Changing a nanobody against the ribonuclease P protein

The target is the ribonuclease P protein component from Mogibacterium: MLRKSTLRKQQDFKLAYNKGESKVSRFMVVIYRKNNLPYSRIAYVSSKKVGNSVKRNRSRRLMKESYRLLNRRIRNGYDVVFIARNSINGHKCDEVRRSMYGVLRAANLLDSKGL

The starting nanobody, numbered sequentially along its chain, is: EVQLLESGGGLVQPGGSLRLSCAASGRIAGLFIMAWFRQAPGKERELVSEILYNGTAFYADSVKGRFTISRDNSKNTLYLQMNSLKPEDTAVYYCNAENLLTIDAIDYWGQGTLVTVSS

In silico complex, binder last:
Amino acid sequence: MLRKSTLRKQQDFKLAYNKGESKVSRFMVVIYRKNNLPYSRIAYVSSKKVGNSVKRNRSRRLMKESYRLLNRRIRNGYDVVFIARNSINGHKCDEVRRSMYGVLRAANLLDSKGL
Amino acid sequence: EVQLLESGGGLVQPGGSLRLSCAASGRIAGLFIMAWFRQAPGKERELVSEILYNGTAFYADSVKGRFTISRDNSKNTLYLQMNSLKPEDTAVYYCNAENLLTIDAIDYWGQGTLVTVSS
Repeated sequence: MLRKSTLRKQQDFKLAYNKGESKVSRFMVVIYRKNNLPYSRIAYVSSKKVGNSVKRNRSRRLMKESYRLLNRRIRNGYDVVFIARNSINGHKCDEVRRSMYGVLRAANLLDSKGL
Repeated sequence: EVQLLESGGGLVQPGGSLRLSCAASGRIAGLFIMAWFRQAPGKERELVSEILYNGTAFYADSVKGRFTISRDNSKNTLYLQMNSLKPEDTAVYYCNAENLLTIDAIDYWGQGTLVTVSS
């Protein structure tokens, strides 16, 4: 099932990478760029430097699960790419979620409203 | 596909400097991460530094403060400025590029350029 809140098109990734801002935390980099939509779109990416396909799949799942468990959402109107860092290997969701919260706060991307 | 060609290696005295270049050609659209790796004789290849398209950079602890990675996206060229070189920096340096799209990450490697730091 396709969700509107998922960043998918190659051109939208290129815009985020080319024109976006970034913040770094222990386990991830966030790249973000204002879009022209009434909602935000999110992607989870892992480079080959994280490791083999098992490690890369796990890193993406960890970041996706971490966001699902946050008690705050990303503000509307942003394209956001989370890029796993190699340091994520061997760590559990609670640690990754704290790193994600920190990077989103540093980027001023957290919505102050409740769920 | 993508071809990466390194240049700028050579022999240098301890404390000296070198600047490596890596020119990318071919289907270069989407090379979002570029990196330098090195491999000393008898050792495994190790990441030295990486840089995202927007200029965000990461360094191995052993080179932090001495090496500077940069990229010129208009020329599709990656650079490594190496200062305060030490004998332990002796290695073949490899350029690496990755398209960093979704699950099917594809990377490319150059042939390498030799850096020798010796008296």

All structures and binding effects here come from computation rather than measurement.

What does L101A in the binder's CDR3 do? Computed binding goes down, so the starting design remains the template, the best design so far. Leu101 rests against target Gln10, whereas the mutant cannot be placed reliably. Alanine may be too short to supply that contact.

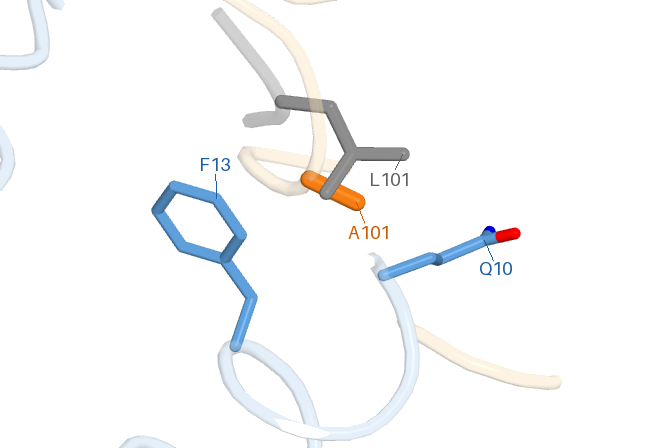
L101A is shown with the old side chain gray, the new one orange, and target Gln10 and Phe13 blue. The close-ups each come from a single predicted structure, whose polar contacts are dashed; the description keeps to bonds found in a majority of the models.

How do the CDR3 changes A105Y and D107R fare? Predicted binding is about level, and the template stays. Originally both positions lie by target Lys48. The mutant docks differently, with Tyr105 hydrogen-bonding to the target's Leu69 backbone and touching Asn71, and Arg107 meeting target Leu115 near the like-charged Arg72. This says little about their fit at the original site.

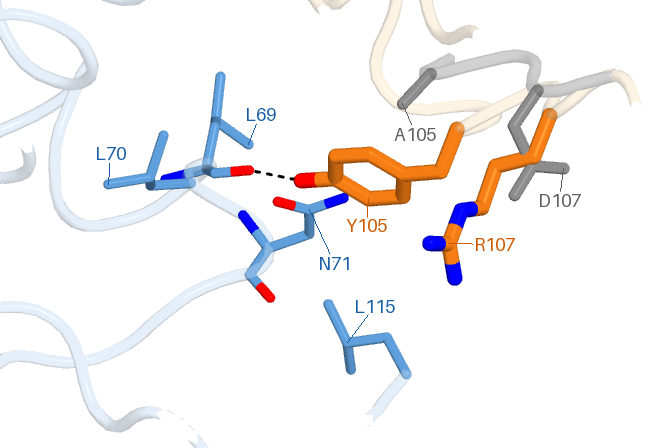
A105Y and D107R appear by target Leu69, Asn71 and Leu115, with the old binder superimposed on the new pose.

What follows from T56Y in CDR2? Computed binding holds steady, and the change is not kept. Thr56's hydrogen bond to target Ser22 gives way to tyrosine packing on Val24, while binder Glu50 and Glu98 gain polar contacts with target Lys49 and Ser47. The gains and loss may cancel.

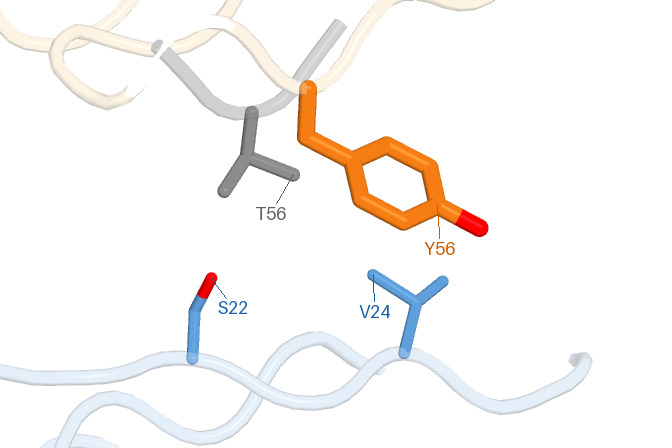
T56Y is shown beside target Ser22 and Val24.

What happens with L52Y in CDR2 and A105S in CDR3? The mutant is a better predicted binder and becomes the template. Both old residues only graze the target. Now Tyr52 lies against target Val29, the Ser105 hydroxyl bonds to the target's Lys48 backbone, and binder Glu98 gains a bond to target Ser47. Either change could be responsible.

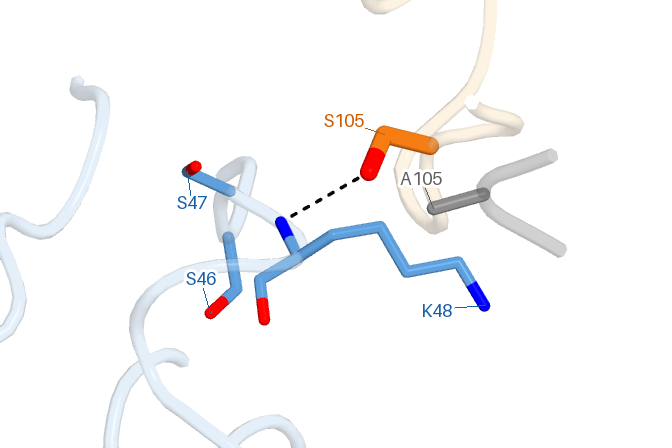
A105S appears with target Ser46, Ser47 and Lys48.

How does I33W in CDR1 combine with D104R in CDR3? Computed binding goes down sharply, and both are dropped. Ile33 only brushes target Ser47 and Lys49, while Asp104 forms salt bridges with target Arg56 and Arg60. The mutant has no dependable pose. Reversing the charge probably brings repulsion, though tryptophan's bulk may also matter.

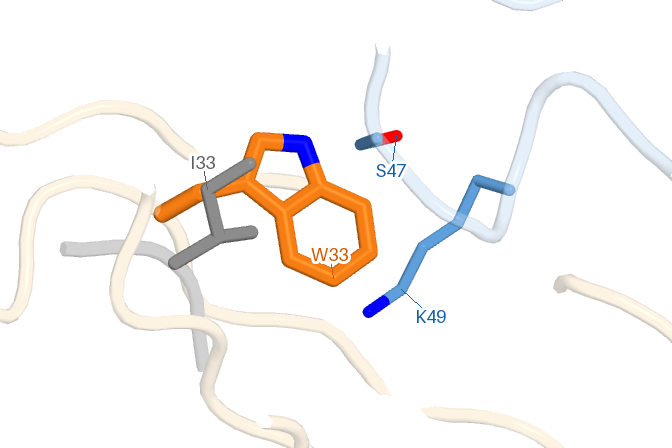
I33W is drawn near target Ser47 and Lys49.

What about two tryptophans, F32W in CDR1 and S105W? This mutant is far inferior by the score and is set aside. Phe32 sits against target Tyr17, Ile31 and Ile83, and Ser105 bonds to the target's Lys48 backbone. No trustworthy complex emerges after the changes, perhaps because one or both larger rings lack room.

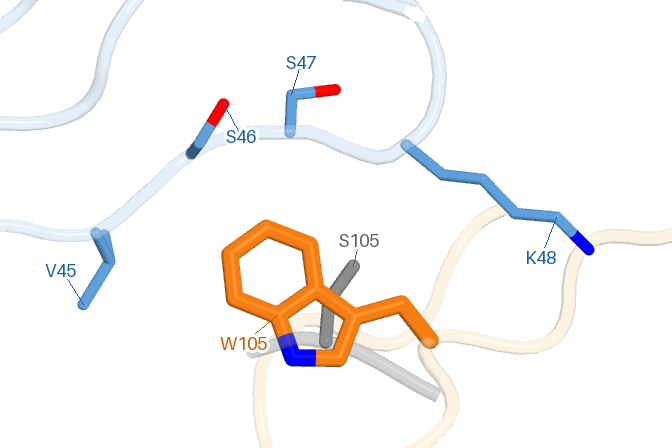
S105W is shown along target Val45 to Lys48.

Does lengthening a CDR3 acid by one carbon, D107E, matter? Computed binding goes up, and Glu107 joins the template. Both acids lie against target Lys48, and binder Ala29 gains contact with target Lys14. Glutamate may reach the nearby positive charges more easily, but the contacts do not clearly explain the gain.

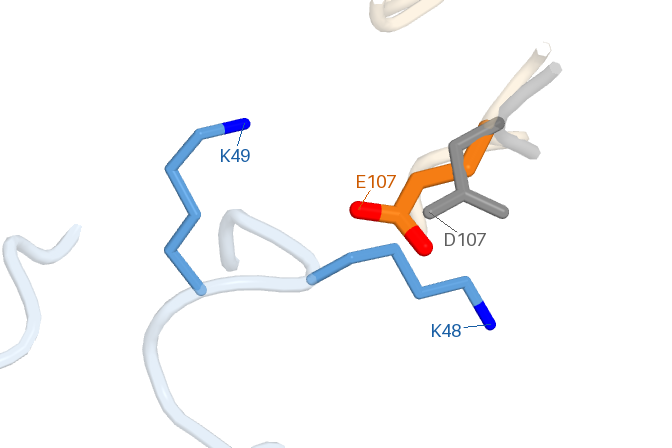
D107E appears beside target Lys48 and Lys49.

What do the conservative CDR3 changes E98D and I103L produce? They give a much poorer predicted binder, leaving the template unchanged. Glu98 bonds to target Ser47 and the Lys48 backbone and pairs with Lys49. Ile103 touches target Arg60 and shares a backbone bond with Ser46. The mutant's placement is uncertain. Aspartate may be too short for Glu98's network, although neither change is tested alone.

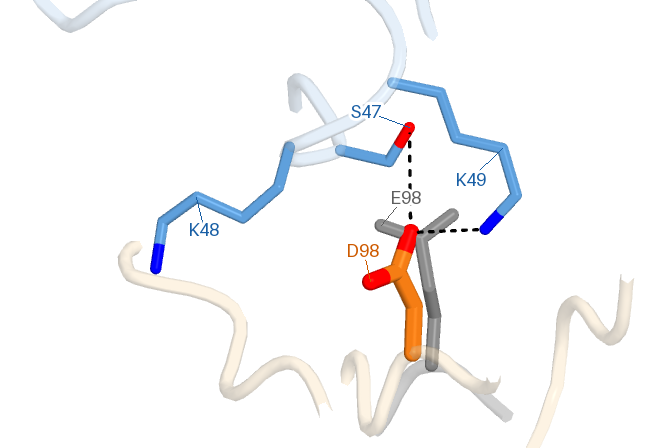
E98D is shown with target Ser47, Lys48 and Lys49.

How do Y53K in CDR2 and L100F in CDR3 compare with the template? The mutant is superior by the score, and both carry forward. Tyr53 leans on target Asn18, whereas Lys53 bonds to the target backbone at Tyr17 and Asn18. Leu100 contacts target Tyr17, but Phe100 also reaches Val45, Ser47 and Ile83, a largely hydrophobic patch that plausibly suits a ring. Other contacts shift too, with binder Gly30 gaining a backbone bond to target Asn18.

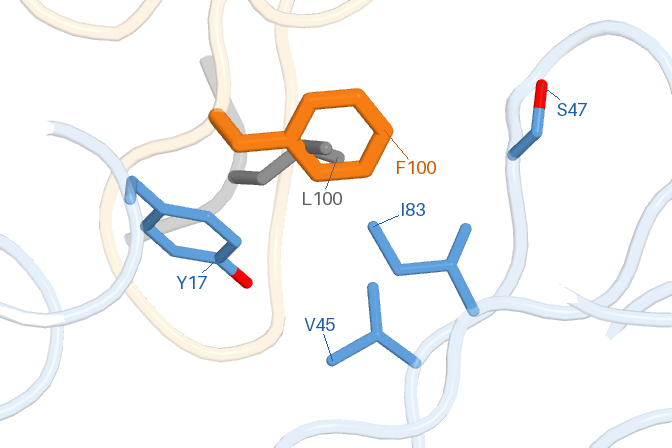
L100F is drawn among target Tyr17, Val45, Ser47 and Ile83.

What is the effect of I33L with S105R? Predicted binding falls steeply, and neither is retained. Leu33 meets target Lys49 more fully than isoleucine does. Arg105, however, trades serine's bond with target Lys48 for one to the Ser46 backbone and approaches Arg60, so repulsion may contribute. Binder Thr102 also loses contact with target Gln10 and Tyr17.

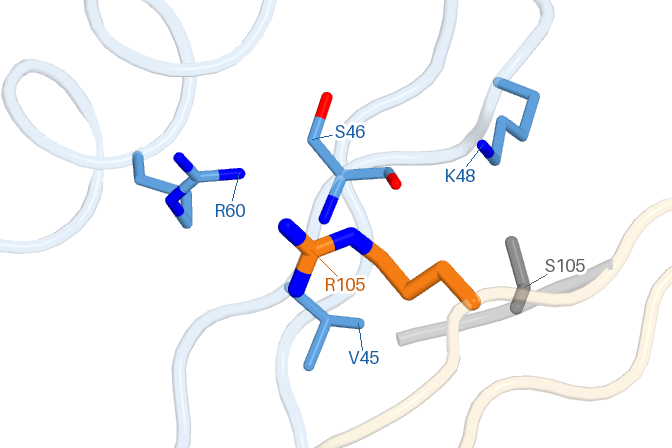
S105R appears with target Val45, Ser46, Lys48 and Arg60.

Where do Y52F and S105T lead? The mutant is a poorer predicted binder, so the template stands. Thr105 keeps the backbone bond to target Lys48. Phe52 preserves the packing on target Val24, Val29 and Arg85 but lacks the hydroxyl that bonds to Arg85. That loss, along with lost bonds to target Asn18, may explain the decline.

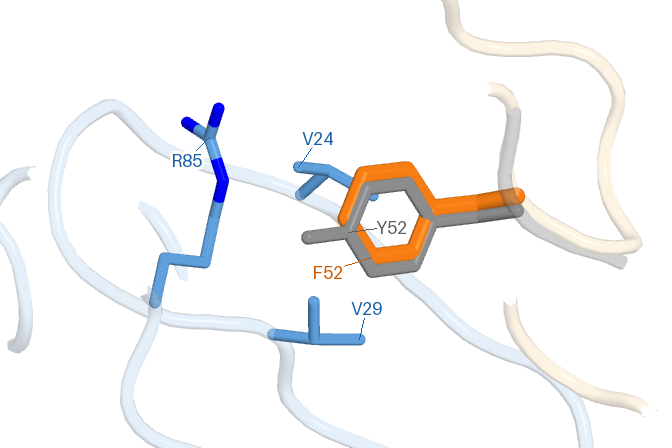
Y52F is shown against target Val24, Val29 and Arg85.

What comes of L31I in CDR1 and T102G in CDR3? Computed binding goes up, making this the template. Neither residue at binder position 31 holds a steady contact. Gly102 gives up threonine's packing on target Gln10 and Phe13, keeps its backbone bond to Tyr17 and adds one to Gln10. Glycine may let the loop settle closer, though an indirect effect of Ile31 remains possible.

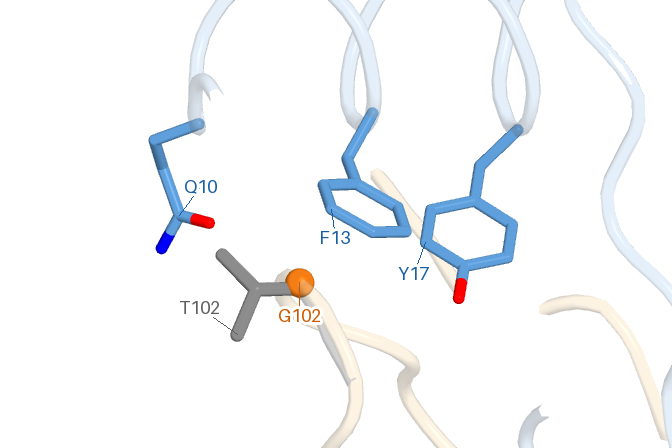
T102G appears near target Gln10, Phe13 and Tyr17.

How does Y52F behave alongside S105P? By the score the pair is far inferior, and it is discarded. Phe52 again loses the bond to target Arg85. Pro105 touches target Lys48 but, lacking a backbone NH, presumably cannot reproduce serine's bond. Binder Glu107 also loses a salt bridge that the template makes with target Lys49.

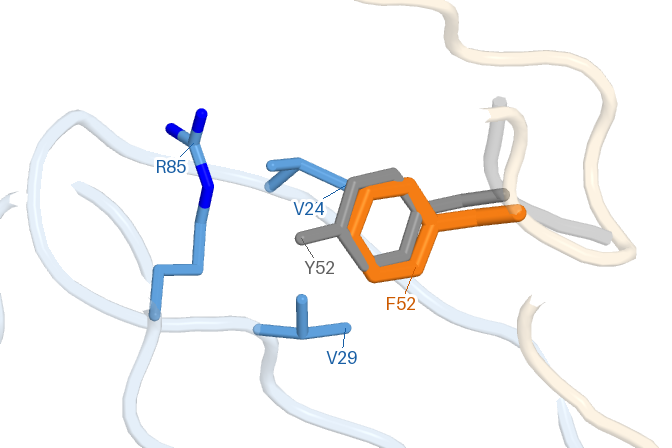
Y52F is drawn with target Val24, Val29 and Arg85.

What if E98Q accompanies G102F? Computed binding drops a long way, and the template is unchanged. Gln98 retains the hydrogen bonds to target Ser47 and Lys48 but has no charge to pair with Lys49. Phe102 rests on target Gln10 and Phe13 without glycine's bond to Gln10. Either loss could matter.

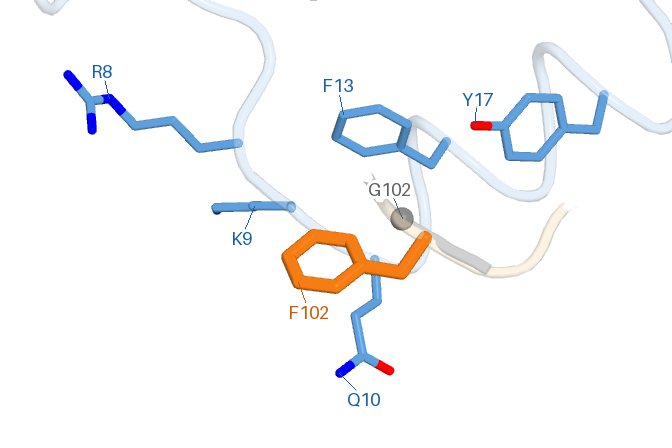
G102F is shown near target Gln10, Phe13 and Tyr17.

How does predicted binding respond to G30S in CDR1 with S105F? It goes down markedly, and neither change stays. The backbone bonds from Gly30 to target Asn18 and from Ser105 to target Lys48 both disappear, as does binder Glu107's salt bridge. Phe105 spreads across target Val45 to Lys48, but that packing apparently cannot compensate.

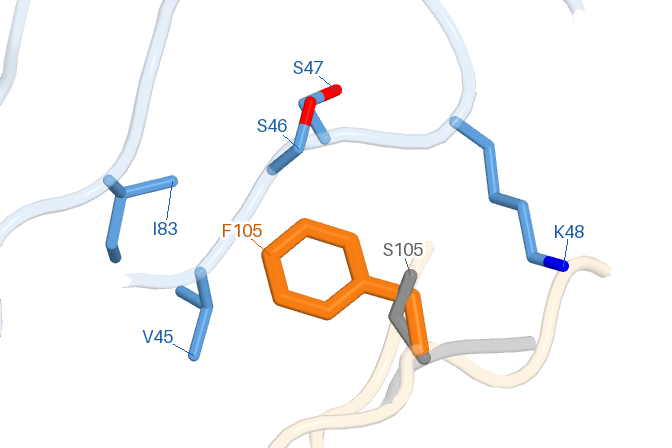
S105F appears with target Val45 to Lys48 and Ile83.

Does A29I in CDR1 make a difference? The mutant is about equal by the score and is not adopted. Ala29 skims target Asn18, and Ile29 makes fuller contact. A hydrocarbon against this polar side chain probably adds little.

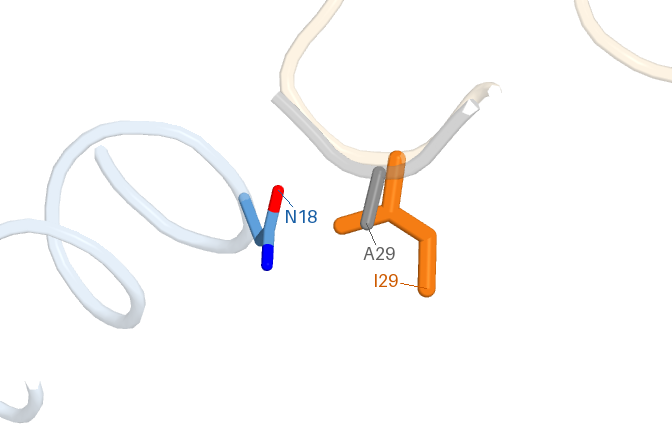
A29I is drawn beside target Asn18.

What results from G30E with I103L? Computed binding hardly moves, so the template remains. Glu30 loses glycine's bond to target Asn18, and Leu103 keeps contact with target Phe13 but not Val45. Binder Ser105 loses its backbone bond, while binder Phe32 regains target Ile83. The contacts do not readily explain the tie, which suggests that neither lost bond is indispensable.

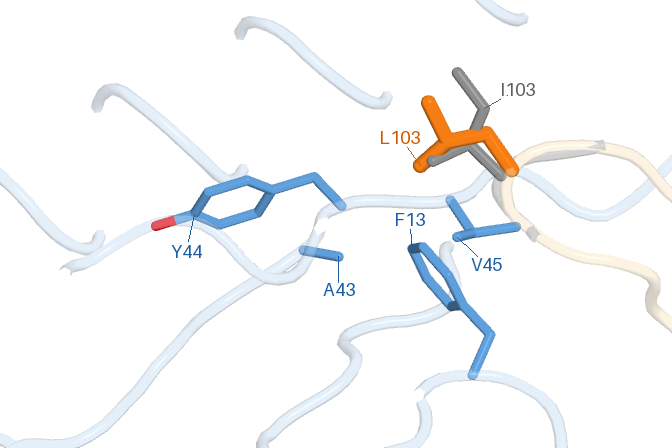
I103L is shown with target Phe13, Ala43, Tyr44 and Val45.

How do N54T in CDR2 and S105W perform? The mutant is a far poorer predicted binder and is left behind. Thr54 bonds to target Ser22, whose backbone Asn54 engages. Trp105 lies on target Lys48 without serine's bond, and binder Phe32 shifts from target Ser22 and Val29 toward Tyr17. Bulk at position 105 may displace the binder, although it is not tested alone.

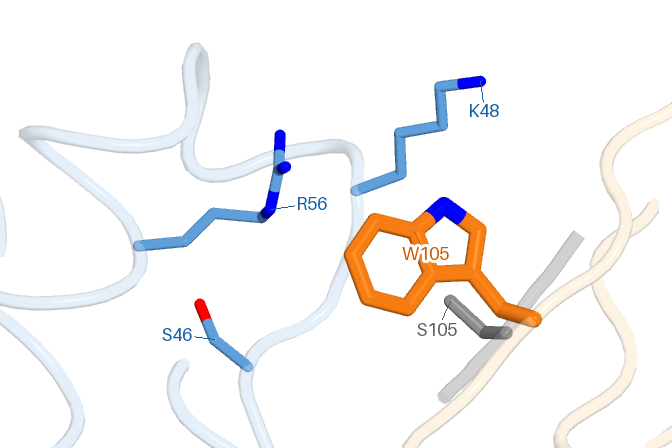
S105W appears by target Ser46, Lys48 and Arg56.

What do the neighboring changes G102V and I103P bring? Computed binding goes down greatly, and both are rejected. Val102 touches target Phe13 but loses glycine's bonds to Gln10 and Tyr17. Pro103 exchanges packing on target Phe13 and Val45 for contacts with Ser46 and Arg60, and binder Asp104 gains salt bridges to target Arg56 and Arg60. An unfavorable loop shape may outweigh these additions.

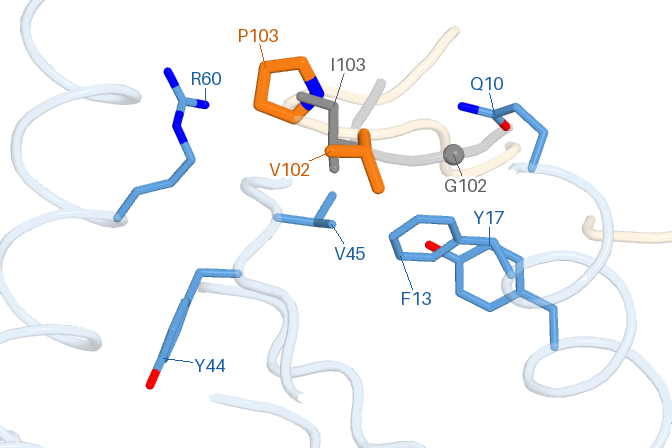
G102V and I103P are shown among target Gln10, Phe13, Tyr17, Val45 and Arg60.

The best design overall, a far better predicted binder than the start, carries L31I, L52Y, Y53K, L100F, T102G, A105S and D107E: EVQLLESGGGLVQPGGSLRLSCAASGRIAGIFIMAWFRQAPGKERELVSEIYKNGTAFYADSVKGRFTISRDNSKNTLYLQMNSLKPEDTAVYYCNAENFLGIDSIEYWGQGTLVTVSS

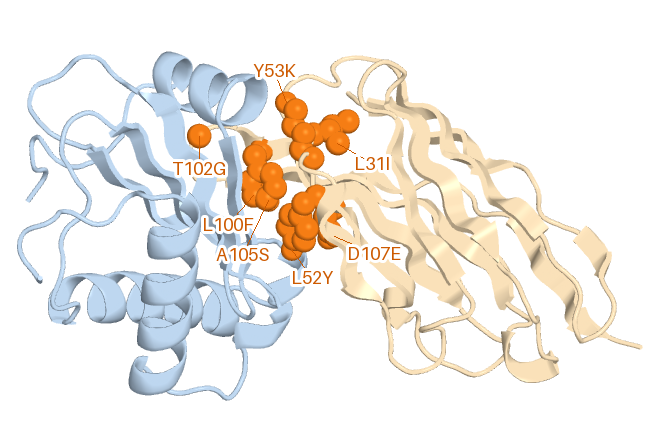
The whole final complex shows the target in pale blue and the binder in pale orange, with changed side chains as orange spheres.

The predictions favor a binder that meets the target's Lys48 and Lys49 with long acidic side chains, Glu98 and Glu107, supported by binder Asn96 and framework Phe37. They favor aromatic rings on the hydrophobic surface: Phe100 against target Tyr17, Val45 and Ile83, Phe32 against target Val29 and Ile31, and Tyr52 against target Val24 and Val29, with its hydroxyl bonded to Arg85. Binder Glu50 and Phe58 also engage that arginine, while the polar Lys53 and Asn54 bond to the target's backbone. Where CDR3 makes backbone hydrogen bonds, the small Gly102 and Ser105 are preferred.

The predictions disfavor shortening or neutralizing binder Glu98, removing Tyr52's hydroxyl, enlarging Gly102, trimming Leu101 to alanine, and bringing arginine near target Arg60. Bulky residues or proline at binder position 105 accompany large predicted losses, except in a tyrosine mutant that docks differently. Most of these preferences come from paired changes, so the share of each residue remains an inference.